Side-chain edits in a minibinder against a Micromonospora FMN-binding protein

The starting design was a helical minibinder of 93 residues, modelled against an FMN-binding protein from Micromonospora, where it lay across a patch of strands, a loop and the adjoining helix. All structures and outcomes described here were computed, and none was checked by experiment.

Target sequence: MTGPSVTYEYGSLRVRITLSGSRIVDATAIGLPLGGQSGQRSDDVQARYSGTSGEVVARQSASLSTVSGATYTSTAYKQSLQAALDKA

Starting binder sequence: SAAMEADIKRQAEAALELPPEEFLLAMETAVRGMQEKDPAYEERKRIIVRVFGEFLREHPGEIEAKVAKLSGEGQARFRRAIAQYEEVRRELQ

Co-folded model of the target and the binder:
């Protein structure tokens, strides 16, 4: 299940979730900026939220902690993720 | 770093699942990352270049199929992105 593309100050992203039944078992963001400081913000958000052991899976929701130094990226991730969850 | 490289590879593989226009945007985003001029991010730049090259070599048929579905303008944008990648790759050698 993939959420919509969300545009923010440094680029855009969309969140894909993997479900097993009603449970989220994986999440990842796609299309984020890769270079420079924007890329570092992308890395920080992916490391915190994404993956089978990340905050999305742990919390089973889009109610995630904002990543320090990456507020716009965090907000965009949450928006795309919430939209993906609403469709599930 | 190994974690950074793995994530970039994961994103590149996932991009093949996107609609053609969004695949193109992802490729152009990667090329912009290769054009970073700040020396503080030189390692990141080199990793992006390496992963992009590996992705192109590993998925030629899937990429060709995706590009064929783009408009003529979209295909021209893709060729430009590849040319930019090759220029950066040459400069880093």
């Amino acid at each position: 299940m993939t959420g919509p593309s969300v545009t923010y100050e440094y680029g855009s992203l969309r969140v894909r979730i993997t479900l097993s039944g009603s449970r989220i078992v994986d999440a990842t963001a796609i299309g984020l900026p890769l270079g420079g400081q924007s890329g570092q913000r992308s890395d920080d958000v992916q490391a915190r939220y994404s993956g089978t052991s990340g905050e999305v899976v742990a919390r089973q929701s889009a109610s995630l902690s904002t990543v320090s130094g990456a507020t716009y990226t965090s907000t965009a991730y949450k928006q795309s993720l919430q939209a993906a969850l609403d469709k599930a | 770093s190994a974690a950074m490289e793995a994530d970039i590879k994961r994103q590149a593989e996932a991009a093949l699942e996107l609609p053609p226009e969004e695949f193109l945007l992802a490729m152009e985003t990667a090329v912009r990352g290769m054009q970073e001029k700040d020396p503080a991010y030189e390692e990141r730049k080199r990793i992006i270049v390496r992963v992009f090259g590996e992705f192109l070599r590993e998925h030629p048929g899937e990429i060709e199929a995706k590009v064929a579905k783009l408009s003529g303008e979209g295909q021209a944008r893709f060729r430009r992105a590849i040319a930019q990648y090759e220029e950066v790759r040459r400069e880093l050698q």

The binder's first helix set A14 against target I30, Q11 against the backbone of target G31, and I8 against target L34. From the second helix, E22 formed a salt bridge with target R14. Binder Y41, in a loop, rested on target G36 and Q37, while R44 and I48 of the third helix met the target loop around L34. Each mutant was made from the best design so far, the incumbent, and compared with it.

The first mutant carried A12L, at a first-helix alanine with no steady target contact. Once it was in the sequence, predicted affinity was higher, and this mutant became the incumbent. The leucine made no steady contact either, so the contacts did not explain the gain.

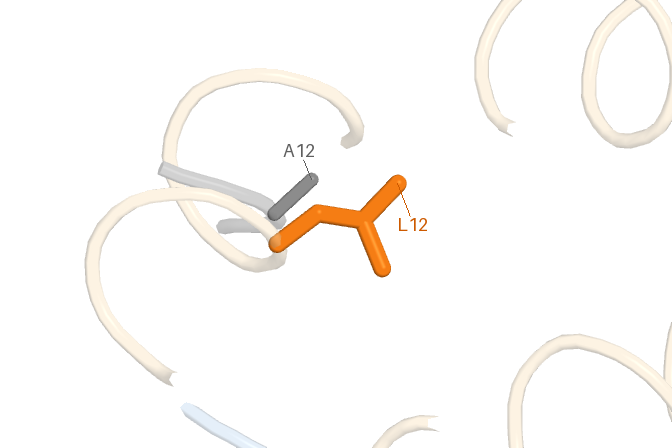
A12L is shown with the old side chain gray and the new one orange; target residues, blue in close-ups, are too distant to appear here. Here and below, any dashes link polar atoms that lie close in one sampled model; a bond that most other predictions lack is treated as absent in the text.

Y41S replaced the loop tyrosine lying on target G36 and Q37. Per the model, it probably impaired recognition severely, and it was set aside. The binder could no longer be placed reliably on the target. Glycine leaves the backbone exposed, and a broad ring can plausibly cover such a surface where serine cannot.

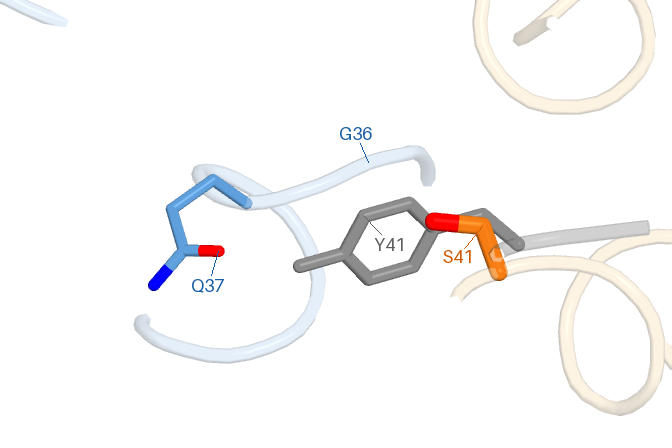
Y41S is shown with target G36 and Q37.

I48L changed the shape of the third-helix residue touching target L34. It raised predicted affinity greatly and was carried forward. L48 still met L34, binder Q11 and L12 now joined it there, and Q11 gained a hydrogen bond to the backbone of target A29, although binder D7 and E36 each lost a contact. Moving the side-chain branch outward may have let the helices settle better around L34.

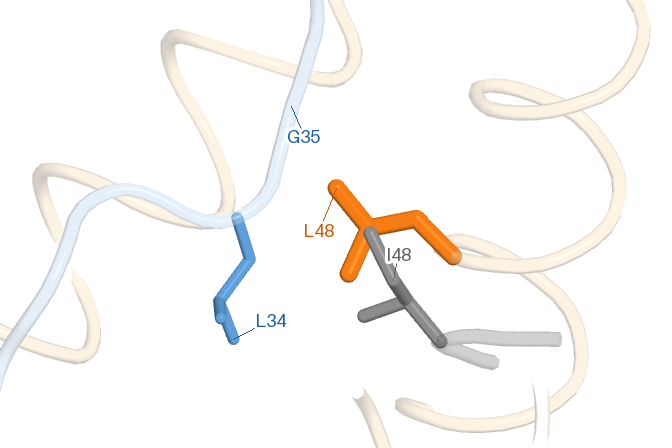
I48L is shown with target L34 and G35.

Q11F/L25H altered the glutamine bonded to the backbone of target A29 and G31, along with a second-helix leucine that grazed target S12. With both in place, predicted affinity was much lower, and the incumbent stayed. F11 lay against target G31, L32 and L34, H25 had no steady partner, and binder L12, A14 and T29 lost their packing. A bulky ring at position 11 may have displaced its neighbours, but the two edits were not separated.

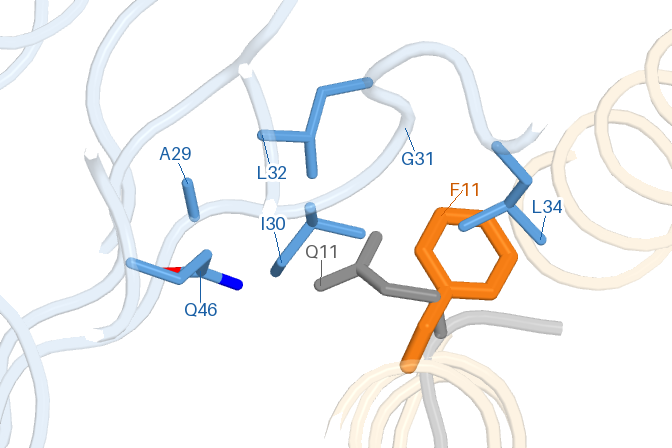
Q11F is shown with target A29 through L32, L34 and Q46.

E36K/Y41S changed two loop residues, a glutamate that brushed target G35 through Q37 and the tyrosine on G36 and Q37. The model indicated that recognition was probably much impaired, and the pair was dropped. No dependable binding arrangement emerged. Y41S had already done this alone, so the lysine's effect could not be judged.

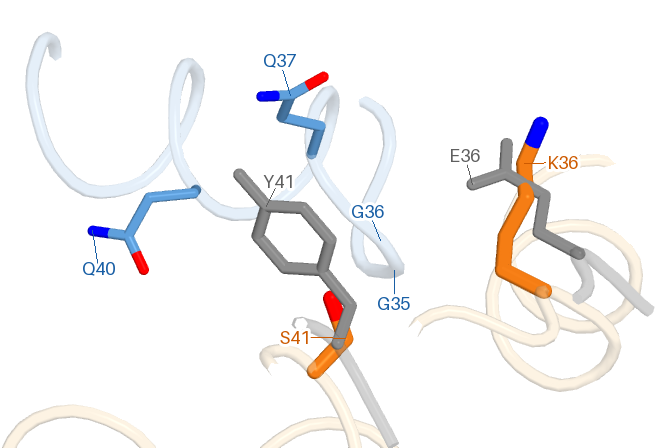
E36K/Y41S is shown with target G35, G36, Q37 and Q40.

D7H removed a first-helix carboxylate close to the like charge of target D43. It kept predicted affinity about the same and was not retained. H7 formed a hydrogen bond with D43, and binder Q11 gained contact with target L32. The apparent repulsion had perhaps cost little to begin with.

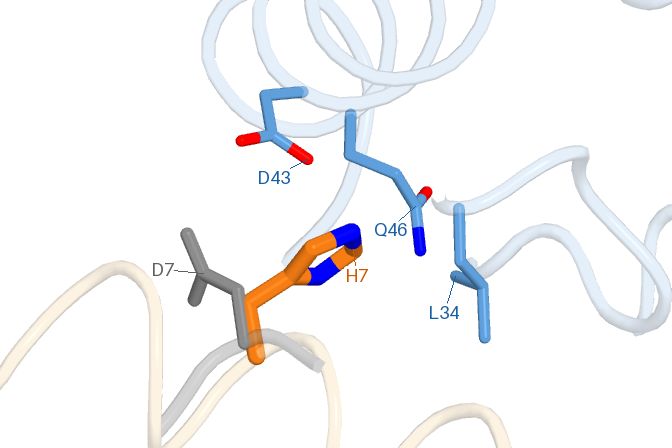
D7H is shown with target L34, D43 and Q46.

P19W replaced a loop proline in slight contact with target R14. Once tryptophan was present, expected affinity was lower, so proline stayed. The large ring found no steady partner, and the loop may have lost useful stiffness, since proline restricts backbone rotation.

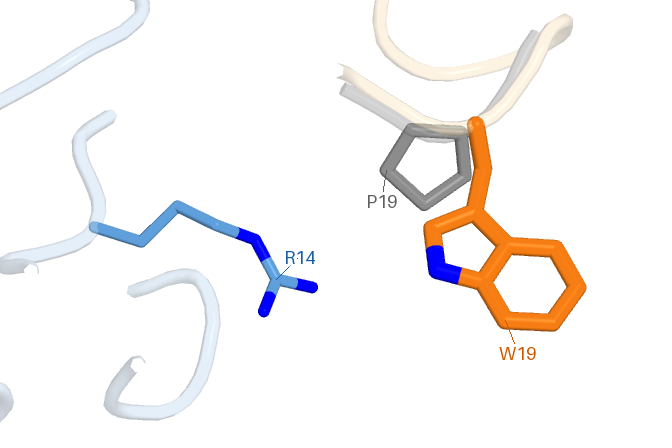
P19W is shown with target R14.

Y41E put an acid in place of the ring on target G36 and Q37. According to the model, it probably damaged recognition badly, and it was rejected. The binder's placement became uncertain. Glutamate reaches farther than serine, but presumably it too lacked the broad face that suited this surface.

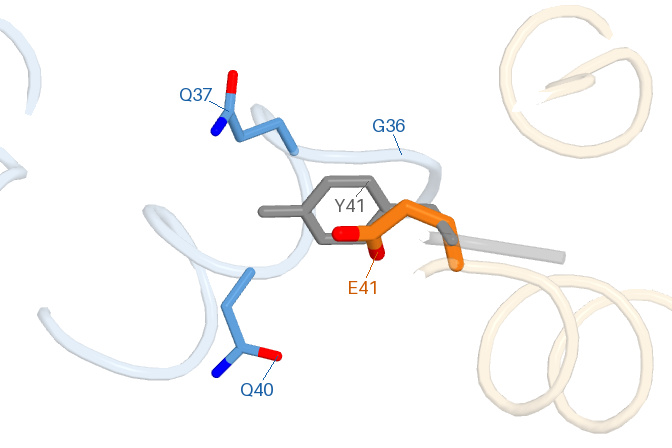
Y41E is shown with target G36, Q37 and Q40.

E17Y changed a first-helix glutamate that formed a salt bridge with target R16. It lowered computed affinity sharply and was discarded. Y17 only skimmed R16, binder Q11 lost its bond to target G31, and binder T29 left target P33. New contacts from binder D7 and E36 apparently could not compensate. The charge pair may have helped hold the helix in position.

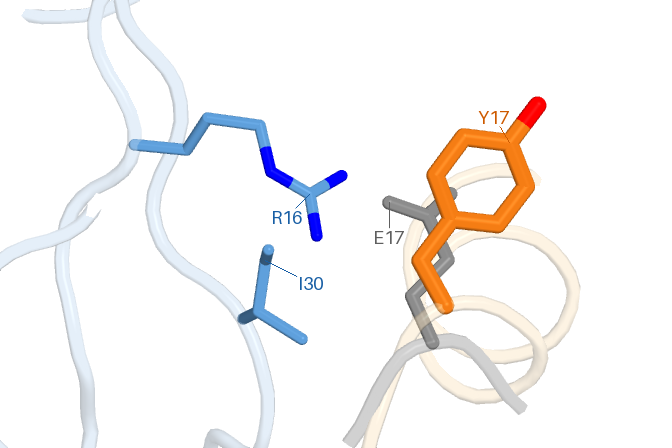
E17Y is shown with target R16 and I30.

E36S/Y41E again edited the glutamate at the fringe of target G35 through Q37 and the tyrosine covering G36 and Q37. With this pair, predicted affinity was far lower, and the incumbent stood. The complex could not be modelled with confidence, as with Y41E alone, so losing the tyrosine was probably explanation enough.

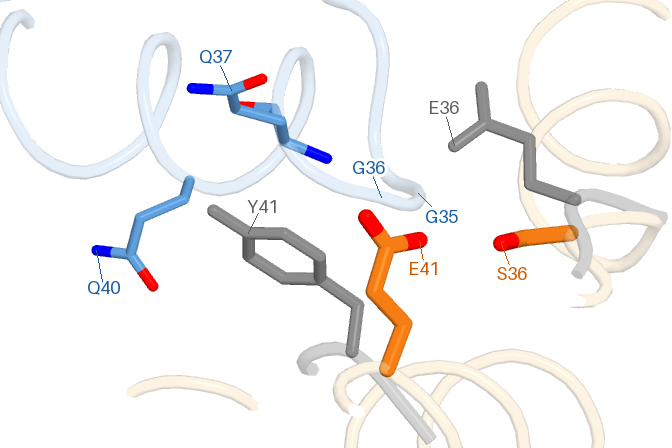
E36S/Y41E, laid onto the earlier design's pose, is shown with target G35, G36, Q37 and Q40.

E22D shortened the second-helix acid that both leaned on target R14 and paired with its charge. Per the model, it probably left recognition intact, and the incumbent was kept. D22 preserved the salt bridge without the packing, suggesting that charge mattered more here than length.

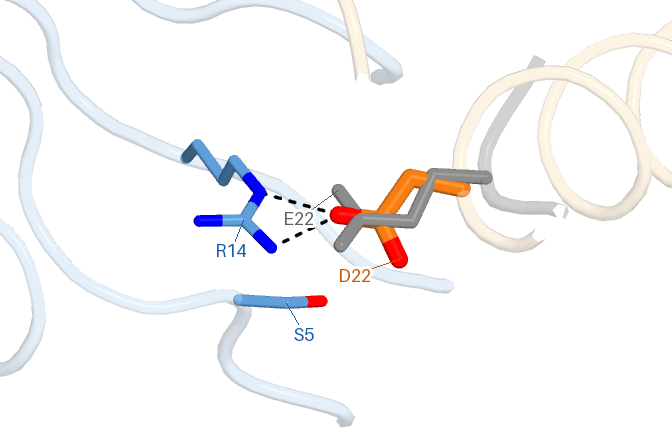
E22D is shown with target S5 and R14.

A30M/Y41H enlarged a second-helix alanine that scarcely reached target L34 and exchanged the tyrosine on target G36 and Q37. The pair cut predicted affinity steeply and was not adopted. No reliable complex was obtained. Histidine's smaller, more polar ring may have been a poor substitute, though methionine could also have contributed.

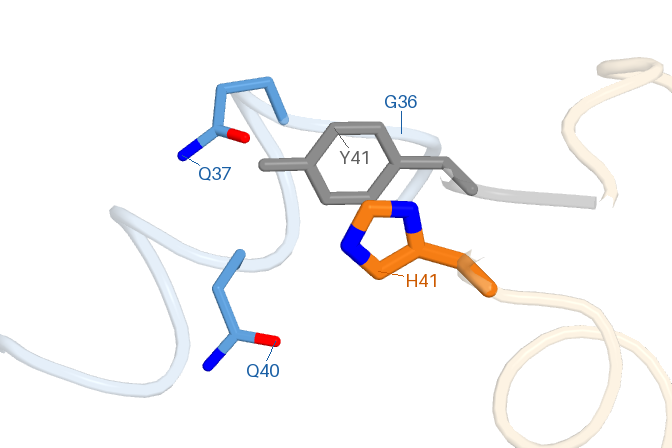
Y41H is shown with target G36, Q37 and Q40.

A14L enlarged the first-helix alanine resting on target I30. Once it was introduced, predicted affinity was higher, giving a new incumbent. L14 stayed on I30, and binder Q11 gained packing and a backbone hydrogen bond at target L32. Binder R10 came near the like charge of target R16, and binder R44 lost contact with target G35. Fuller coverage of the hydrophobic I30 probably outweighed these costs.

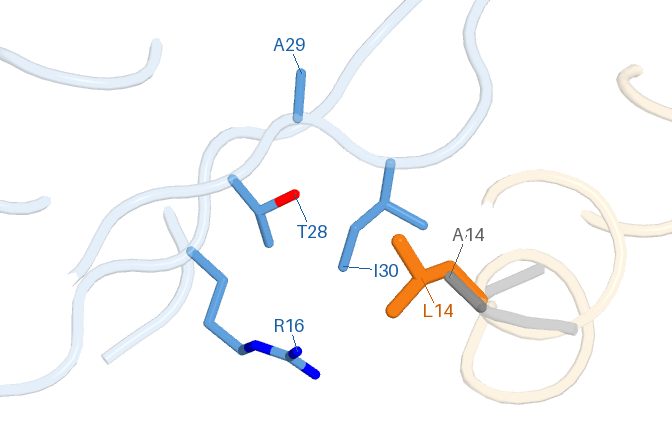
A14L is shown with target R16, T28, A29 and I30.

Q11H replaced a glutamine now bonded to the backbone of target A29, G31 and L32. The model suggested that it probably impaired recognition, and it was left out. H11 touched target L34 and bonded to target Q46, but made none of those backbone bonds. A rigid ring may have fitted this space less well than a slimmer side chain.

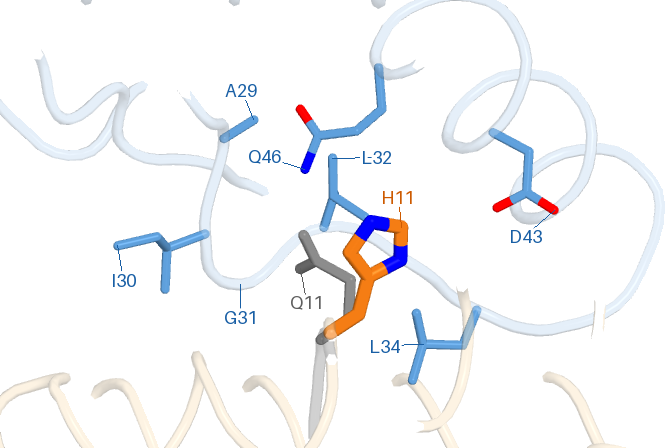
Q11H is shown with target A29 through L32, L34, D43 and Q46.

A15T altered a first-helix alanine at the edge of target I30. It left computed affinity essentially unchanged and was not carried forward. T15 remained marginal to I30, while binder Q11 lost its bonds to target G31 and L32, which implied that these bonds contributed less than their appearance suggested.

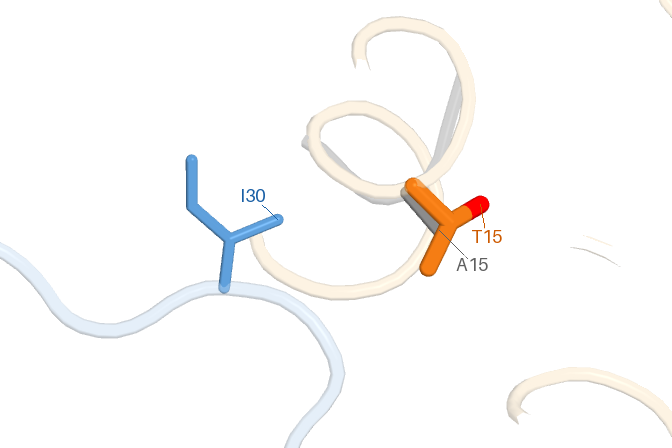
A15T is shown with target I30.

R10P/Q11D changed first-helix neighbours, the arginine near target R16 and the glutamine engaging target A29, G31, L32 and L34. With both edits, predicted affinity was higher, and this mutant became the incumbent. P10 had no steady target contact. D11 gave up the backbone bonds and bonded to target Q46, despite lying near the like charge of target D43. Binder R44 gained packing against target G35 and G36, as did binder D7 against D43. Relief of the repulsion between arginines may have helped, but neither edit was tested alone, and proline usually strains a helix.

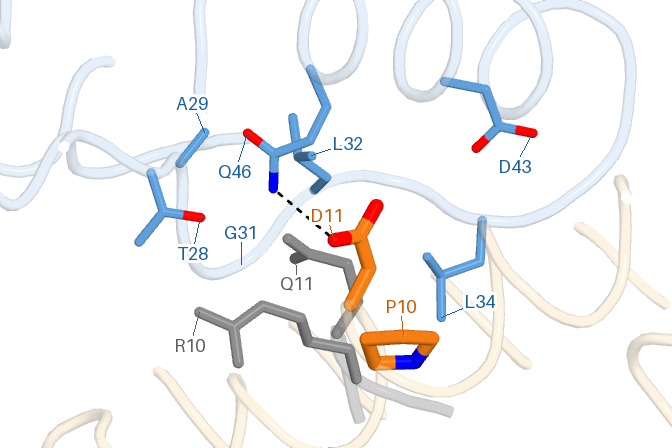
R10P/Q11D is shown with target residues including A29, G31, L34, D43 and Q46.

L48D put a charge where leucine met target L34. In the model, it probably impaired recognition severely, so leucine was retained. No trustworthy placement remained. Burying a carboxylate against a hydrophobic side chain would strip away its water without supplying a partner, a likely cause of the loss.

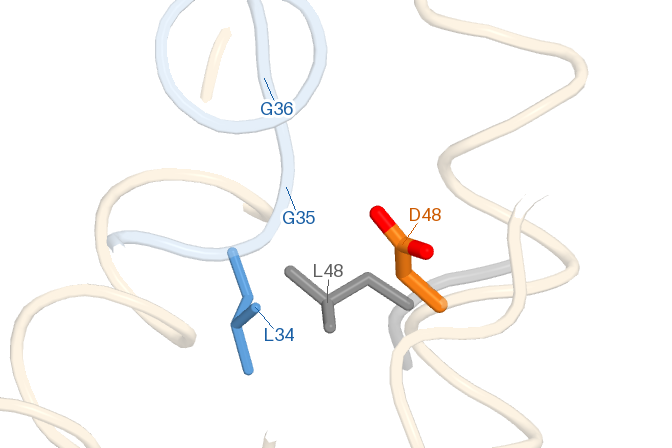
L48D is shown with target L34, G35 and G36.

Y41I/R44K replaced the tyrosine on target G36 and Q37 and the arginine that bonded to the backbone of target L34 and G39 while pairing with target D43. The edits lowered predicted affinity greatly and were rejected. The binding geometry was left unresolved. Lysine keeps the charge but lacks arginine's spread of hydrogen-bond donors; its share of the loss was unknown, however, because the tyrosine was removed too.

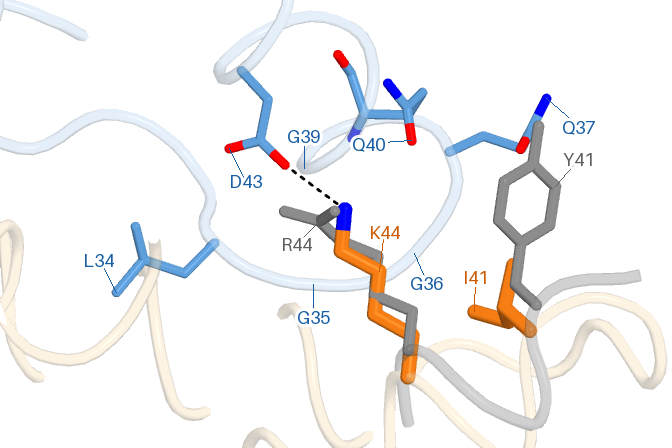
Y41I/R44K is shown with target L34 through Q37, G39, Q40 and D43.

A30L enlarged the second-helix alanine that lightly touched target L34. Once it was in the sequence, expected affinity was about the same, and the incumbent remained. L30 still only grazed L34, and binder R44 lost contact with target G35. The position seemed to tolerate bulk without making use of it.

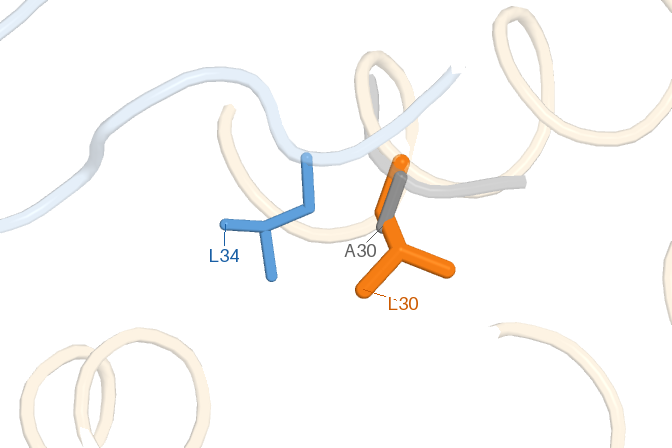
A30L is shown with target L34.

The best design overall carried R10P/Q11D/A12L/A14L/I48L. Its predicted binding was far better than that of the start, and its interface was modelled with confidence.

Final binder sequence: SAAMEADIKPDLELALELPPEEFLLAMETAVRGMQEKDPAYEERKRILVRVFGEFLREHPGEIEAKVAKLSGEGQARFRRAIAQYEEVRRELQ

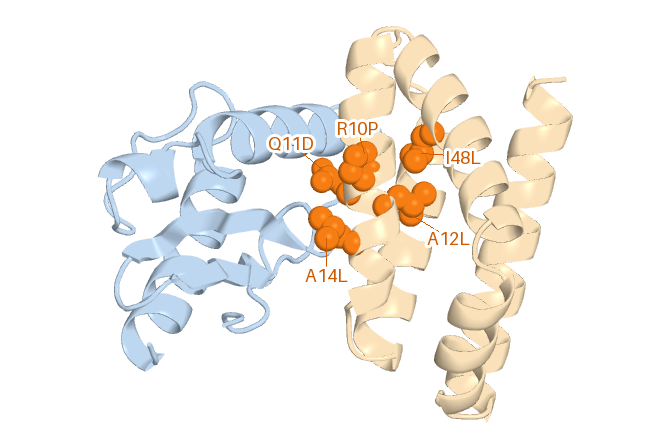
The whole final complex is shown with the target pale blue, the binder pale orange and the side chains that differ from the start as orange spheres.

For this target, the predictions favored hydrophobic coverage of L34 and I30. Binder leucines at 48 and 12 met the former, and leucine at 14 met the latter alongside L18. The target's glycine-rich stretch was best served by binder Y41, since every mutant lacking it fared far worse. Nearby, binder R44 supplied backbone bonds and a salt bridge to target D43, although it was never edited alone.

On the strands, the predictions favored acids at binder positions 17 and 22, facing target R16 and R14, with either acid acceptable at 22. Proline at 10 and aspartate at 11 were supported only as a pair, and the edits at 7, 15 and 30 offered no gain. The changes they disfavored were replacing Y41, placing an acid at 48, trading the acid at 17 for tyrosine, and introducing aromatic rings at 11 or 19.